# Editing a nanobody against the putative HNH nuclease YajD

The binder covers one face of a helix, and the loop that follows it, on the putative HNH nuclease YajD from Eubacteriales. The surface mixes charged and polar side chains with a few hydrophobic ones. Nothing here has been made or assayed, so all structures and binding effects are predictions.

Target: MRIELFDAIKQGDTRKFYKSKEWLAKRSQIKIRDNNECQKCKRRGRYSKATCVHHKKHLKDYPELALTDDNLESLCDPCHNEEHPEKLIKKESSKKFINEERWE

Starting nanobody: QVQLQESGGGLVQAGGSLRLSCAGSGRSISDEFVAWFRQAPGKEREFVSSIYFELDYEVYRDSVKGRFTIARDNAANAVYLQMNSLKPEDTAVYYCAAELGDTGTTYWGQGTQVTVSS

A model of the two together, with the target as the first chain:
Amino acid sequence: MRIELFDAIKQGDTRKFYKSKEWLAKRSQIKIRDNNECQKCKRRGRYSKATCVHHKKHLKDYPELALTDDNLESLCDPCHNEEHPEKLIKKESSKKFINEERWE
Amino acid sequence: QVQLQESGGGLVQAGGSLRLSCAGSGRSISDEFVAWFRQAPGKEREFVSSIYFELDYEVYRDSVKGRFTIARDNAANAVYLQMNSLKPEDTAVYYCAAELGDTGTTYWGQGTQVTVSS
Repeated sequence: MRIELFDAIKQGDTRKFYKSKEWLAKRSQIKIRDNNECQKCKRRGRYSKATCVHHKKHLKDYPELALTDDNLESLCDPCHNEEHPEKLIKKESSKKFINEERWE
Repeated sequence: QVQLQESGGGLVQAGGSLRLSCAGSGRSISDEFVAWFRQAPGKEREFVSSIYFELDYEVYRDSVKGRFTIARDNAANAVYLQMNSLKPEDTAVYYCAAELGDTGTTYWGQGTQVTVSS
């Protein structure tokens, strides 16, 4: 990963990373690897179409794992929300989610 | 919708070369993310290489860097994987896959067998 992307993540500018060619290519790779299927649902014996690619270890805490395949998995919205407990609380109030580039 | 067909596989001795083709039909693949995956018997399918035309960006798994080259031919609506210095460990069925950029729908080819003998 380029040093300028690594430094941007450390400084809290994750938007630069999510708009990078490195992320866009990796996101597509992982979606293909996962056959567009939510991996948490798959482990539970269920099918759900994935809507995003999620960092298992959070980007801001583990920028060195930002493009590591084993740290990435495709998730559906409900499973992604489980990984962000503050968003689970918002299920009781209407709030529109933006695309996956803004989930972090 | 797109149909993908791989070709160019075969039997080759270690150190040899093969060129795989992924031909698209039904729509242009020149604007899509196109990747090669491979699967050896008893193993999970693994990423090999990708090209994203709009980003002018090529990616390779570490074990094939310097030996494999991915390229596109927009006139032929195809993507190629030139495989040099082949090793027995490269033996696998090679699959071409493409992702539609707006939906995330993935299309797979049928695969082509590559066998590298020592």

Numbering runs sequentially along each chain, without an antibody scheme. Edited residues always belong to the binder, and the starting design is the first lead.

## Mutant 1: Tyr57 to Ala, Gly104 to Ser

Checked in silico, this pair looks like a large downgrade. In the lead, Tyr57 of CDR2 lies against target Lys21, Glu22 and Ala25, while the Gly104 backbone in CDR3 hydrogen-bonds to target Asn36. Alanine probably cannot replace the ring, but the mutant has no reliable pose to inspect.

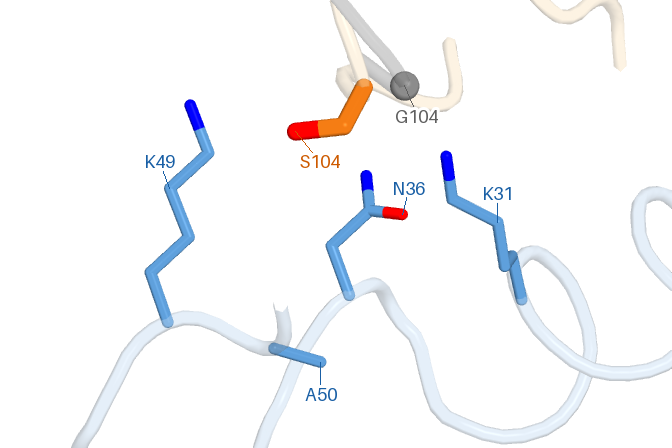
Gly104 to Ser, overlaid on the earlier pose near target Lys31, Asn36 and Lys49, with the old side chain gray, the new orange and the target blue. Each close-up shows one of several predicted models, with close polar atoms joined by dashes; a bond that most other predictions lack is treated as absent in the text.

## Mutant 2: Phe33 to Leu, Tyr57 to His, Thr106 to Leu

These edits versus the current lead: predicted binding is far weaker. Phe33 of CDR1 normally spans target Ala25, Ser28, Gln29 and Ile32, and Thr106 of CDR3 also touches that isoleucine. Shrinking both aromatics may cost packing, though the placement is too uncertain to say.

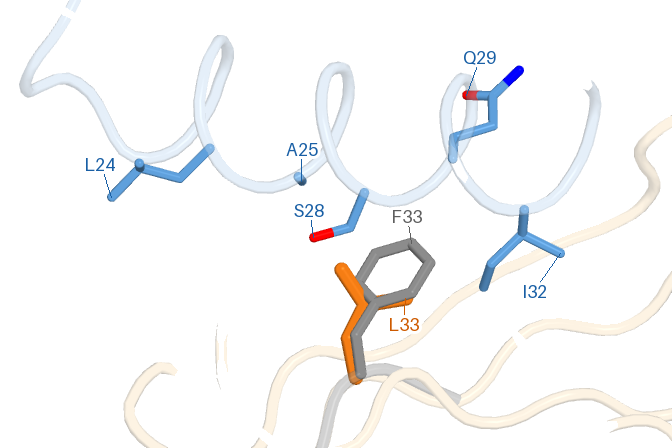
Phe33 to Leu, overlaid on the earlier pose beside target Ala25, Ser28, Gln29 and Ile32.

## Mutant 3: Phe33 to Gly, Glu99 to Asp

Modeling suggests that these edits greatly loosen binding. Glycine removes the ring, and the shorter aspartate may miss the hydrogen bond to target Ser28 and salt bridge to target Lys31 that Glu99 makes from CDR3. No dependable complex emerges to test either idea.

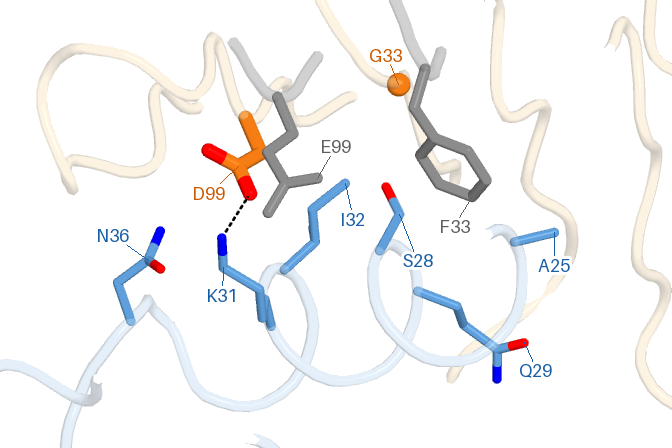
Phe33 to Gly and Glu99 to Asp, with target Ser28, Lys31 and Ile32.

## Mutant 4: Leu55 to Tyr, Tyr57 to Trp, Thr103 to Ser

Carrying these edits, the binder is predicted to be severely impaired. In the lead, Leu55 of CDR2 rests on target Lys21, and Thr103 only grazes target Lys49. Two larger neighbors might crowd the helix, but the mutant's position is unresolved.

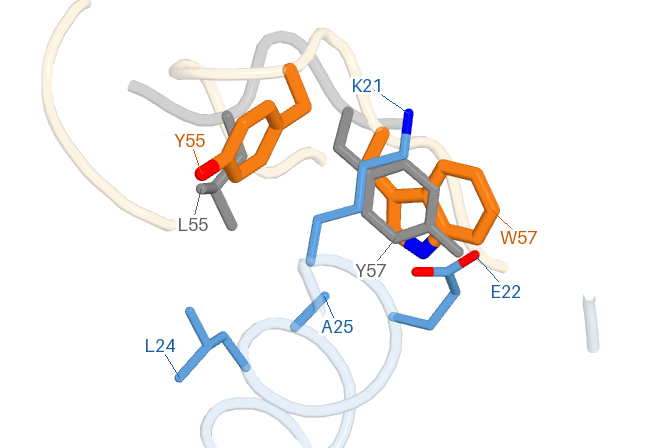
Leu55 to Tyr and Tyr57 to Trp, near target Lys21, Glu22 and Ala25.

## Mutant 5: Phe33 to Pro, Tyr57 to Phe, Ala97 to Thr

In silico, this trio looks like a major step down. Proline removes the aromatic and constrains the backbone, while threonine adds a polar branch where Ala97 meets target Ile32. With no trustworthy pose, the milder loss of the Tyr57 hydroxyl cannot be judged separately.

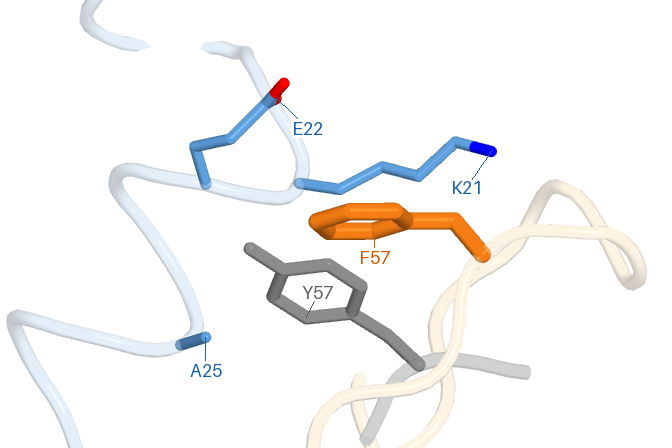
Tyr57 to Phe, beside target Lys21, Glu22 and Ala25.

## Mutant 6: Glu99 to Leu, Gly101 to Arg

This pair versus the current lead: stronger predicted binding. Leu99 gives up the hydrogen bond and salt bridge but still packs against target Ser28, Lys31 and Ile32. A nonpolar side chain may suit the isoleucine and the lysine's hydrocarbon stem. Position 101 has no lasting contact before or after, yet an indirect contribution remains possible. Both edits carry forward.

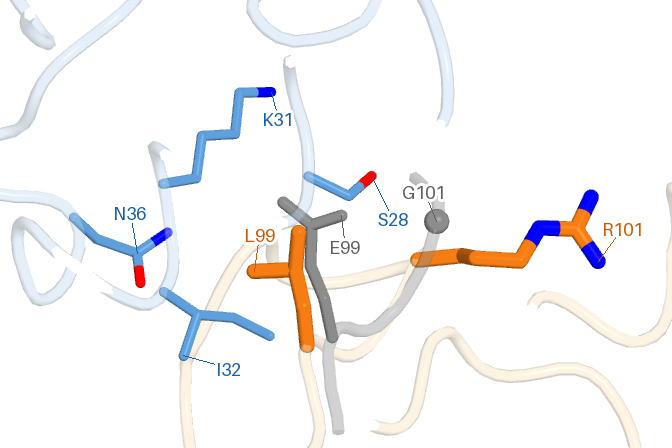
Glu99 to Leu and Gly101 to Arg, with target Ser28, Lys31 and Ile32.

## Mutant 7: Phe33 to Ile, Leu55 to Ala, Thr103 to Ser

The model suggests that these edits loosen binding sharply. All three side chains shrink, including the central ring and Leu55, which touches target Lys21 and Leu24 in the current lead. Lost packing is plausible, although no credible pose confirms it.

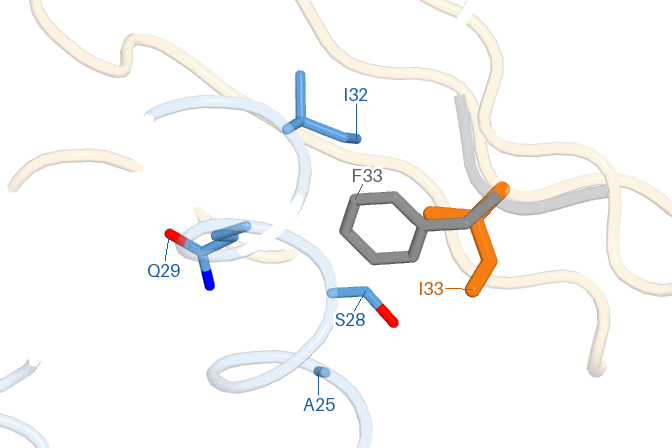
Phe33 to Ile, near target Ala25, Ser28, Gln29 and Ile32.

## Mutant 8: Phe33 to Gln, Leu99 to Tyr

With these edits, the binder is expected to bind far less well. Both positions border target Ser28 and Ile32, where glutamine would bring polarity and tyrosine extra bulk. The docking is too uncertain to show which matters.

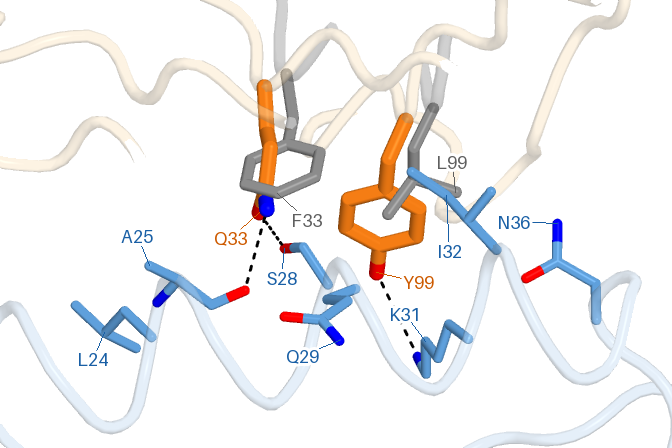
Phe33 to Gln and Leu99 to Tyr, around target Ser28 and Ile32.

## Mutant 9: Thr106 to Ile

Checked in silico, this edit looks like an upgrade. Thr106 touches target Ile32 and hydrogen-bonds to target Asn36. Isoleucine loses that bonding but packs against target Ile32, Asn35 and Asn36. It keeps threonine's branched shape, and its larger nonpolar surface apparently outweighs the loss. Ile106 joins the lead.

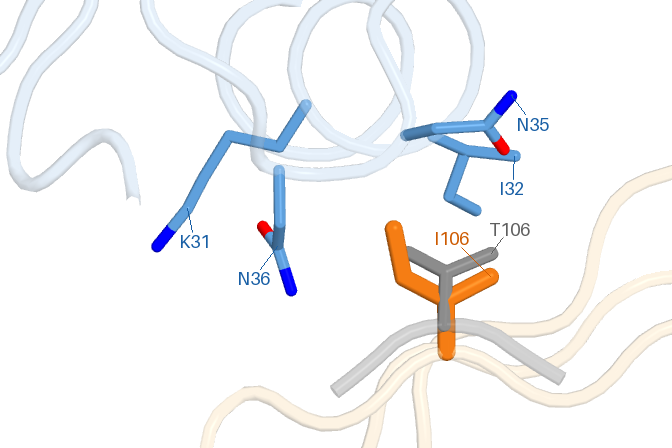
Thr106 to Ile, with target Ile32, Asn35 and Asn36.

## Mutant 10: Leu99 to Glu, Gly104 to Asp, Ile106 to Pro

These edits versus the current lead: about equivalent in predicted binding. Glu99 regains its bonds to target Ser28 and Lys31, Asp104 forms a salt bridge with target Lys49, and binder Tyr52 now reaches target Leu24 and Ala25. Pro106 keeps target Ile32 and Asn35 but loses Asn36. Gains and losses may cancel, and the lead stands.

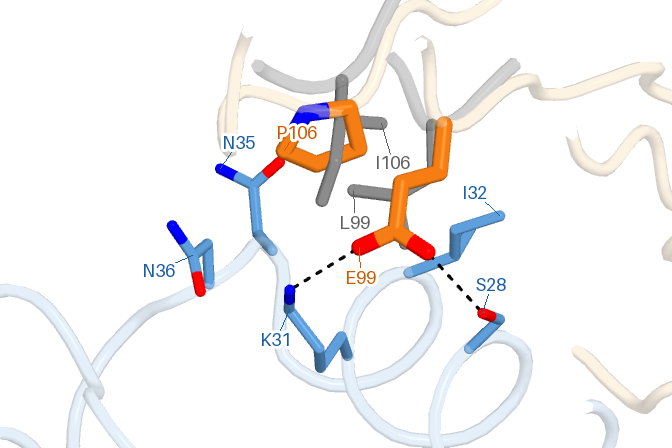
Leu99 to Glu and Ile106 to Pro, with target Ser28, Lys31, Ile32 and Asn35.

## Mutant 11: Phe33 to Ile, Tyr57 to Leu, Gly104 to Leu

The modeled complex suggests that this trio loosens binding. Ile33 retains only target Ser28, Leu57 merely brushes the helix, and binder Ala97 loses target Ile32. The backbone bond from position 104 survives. Branched side chains seem unable to cover what the flat rings did.

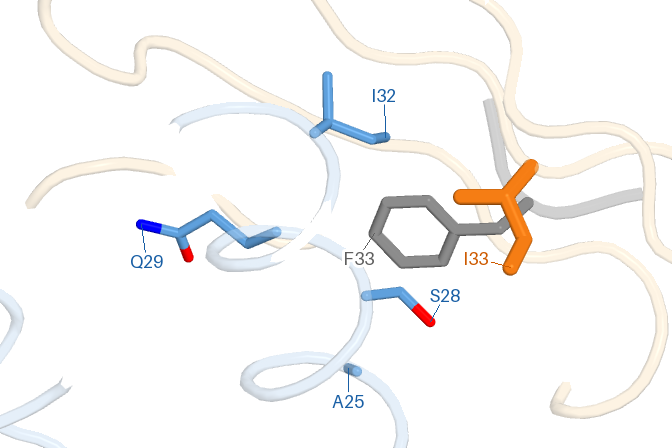
Phe33 to Ile, beside target Ala25, Ser28, Gln29 and Ile32.

## Mutant 12: Tyr57 to Trp, Val59 to Pro, Leu99 to Ile

Carrying these edits, the binder is impaired in predicted binding. Trp57 holds only target Glu22, so a larger ring buys no extra coverage. Pro59 loses valine's faint touch on target Ala25, and Ile99 keeps target Ile32 while trading Ser28 for Lys31.

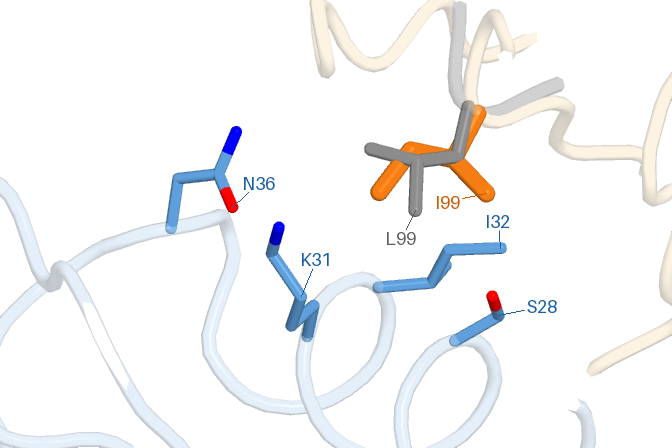
Leu99 to Ile, near target Ser28, Lys31 and Ile32.

## Mutant 13: Leu55 to Tyr, Tyr57 to Asn, Gly104 to Asp

Checked computationally, this set looks like a downgrade. Asp104 adds a salt bridge to target Lys31, but Tyr55 makes no stable contact and Asn57 only skims target Lys21. The lost CDR2 packing probably outweighs the new charge pair.

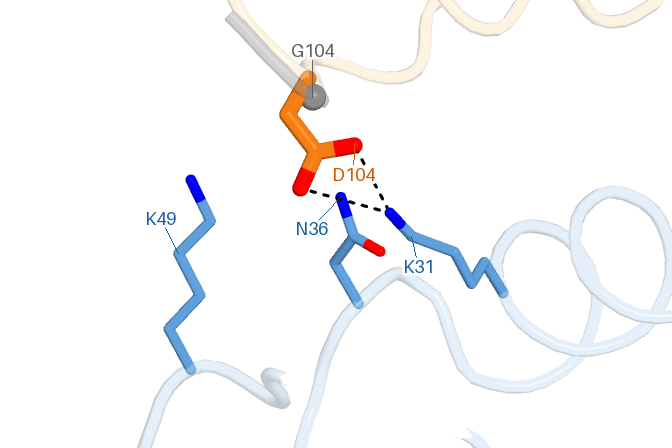
Gly104 to Asp, with target Lys31, Asn36 and Lys49.

## Mutant 14: Tyr52 to Leu, Leu55 to Tyr, Gly104 to Asp

These edits versus the current lead: stronger in the prediction. In CDR2, Leu52 packs on target Leu24 and Ala25, a hydrophobic patch that Tyr52 does not steadily reach in the lead. Tyr55 keeps target Lys21 and adds Leu24. Asp104 pairs with target Lys31 while preserving the backbone bond to target Asn36. Mutant 13 shares two of these edits, so their value seems to depend on keeping Tyr57, adding Leu52, or both. All three carry forward.

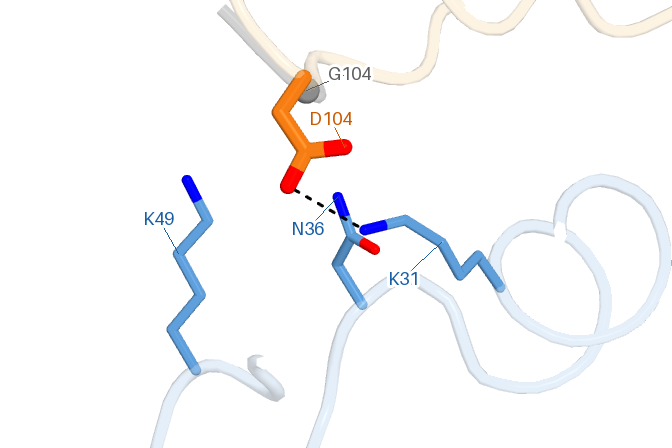
Gly104 to Asp, beside target Lys31, Asn36 and Lys49.

## Mutant 15: Tyr57 to Arg

The modeled complex suggests that this single edit greatly loosens binding. Arg57 keeps target Lys21 but loses Glu22 and Ala25, forming no salt bridge with the glutamate. A flexible, charged chain appears a poor substitute for tyrosine's fit against the helix.

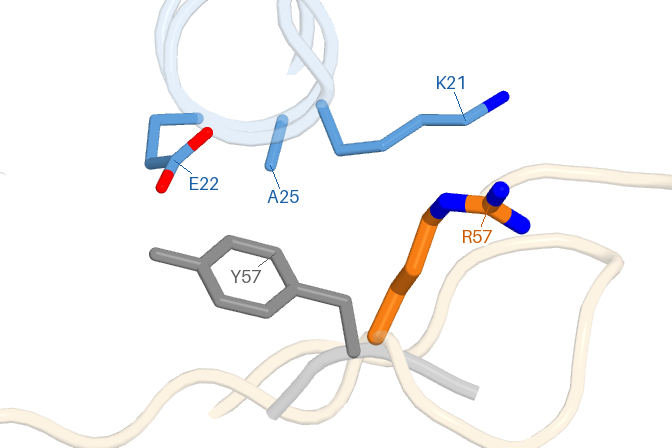
Tyr57 to Arg, with target Lys21, Glu22 and Ala25.

## Mutant 16: Phe33 to Ile, Tyr57 to Ser, Leu99 to Tyr

Carrying these edits, the binder is heavily impaired in the model. Ile33 touches only target Ser28, Tyr99 only target Ile32, and Ser57 nothing consistently. Binder Leu52, Tyr55 and Ala97 each lose a contact too, which a new salt bridge from Asp104 to target Lys49 apparently cannot offset.

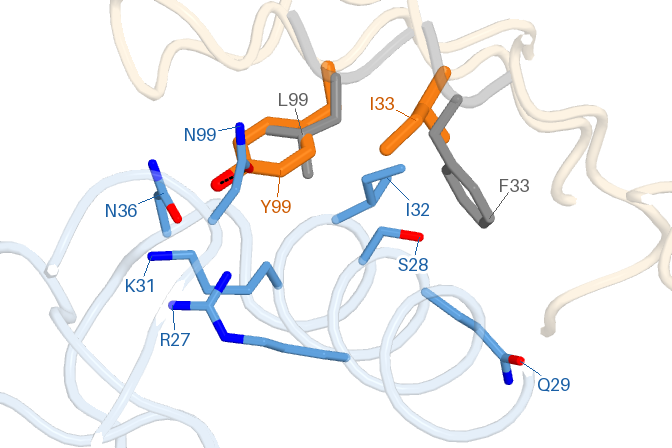
Phe33 to Ile and Leu99 to Tyr, near target Ser28, Gln29, Lys31 and Ile32.

## The final design

Mutant 14 is the best overall, with a confidently modeled interface and far stronger predicted binding than the start. It carries Leu52, Tyr55, Leu99, Arg101, Asp104 and Ile106.

Final sequence: QVQLQESGGGLVQAGGSLRLSCAGSGRSISDEFVAWFRQAPGKEREFVSSILFEYDYEVYRDSVKGRFTIARDNAANAVYLQMNSLKPEDTAVYYCAALLRDTDTIYWGQGTQVTVSS

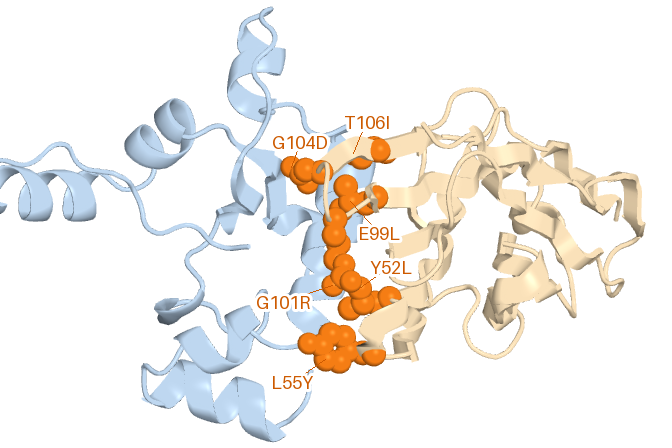
The whole final complex, with the target pale blue, the binder pale orange and the changed side chains as orange spheres.

## What this target wants

The predictions favor broad packing along the helix. Target Ile32 is the hub, surrounded by binder Phe33, Ala97, Leu99 and Ile106 and framework Phe37 and Trp108, while binder Phe47 covers target Gln29. Isoleucine beats threonine at 106 in a direct comparison.

They also favor keeping binder Tyr57 over target Lys21, Glu22 and Ala25, and binder Phe33 at the center. Every mutant replacing either fares worse, although only Tyr57 is ever changed alone. Binder Leu52 and Tyr55 covering target Leu24, together with Asp104 pairing with target Lys31, are favored as a set.

At binder position 99, leucine and glutamate both appear workable, while tyrosine occurs only in much poorer designs. Above all, the models argue against giving up either aromatic, a loss that added salt bridges do not repair.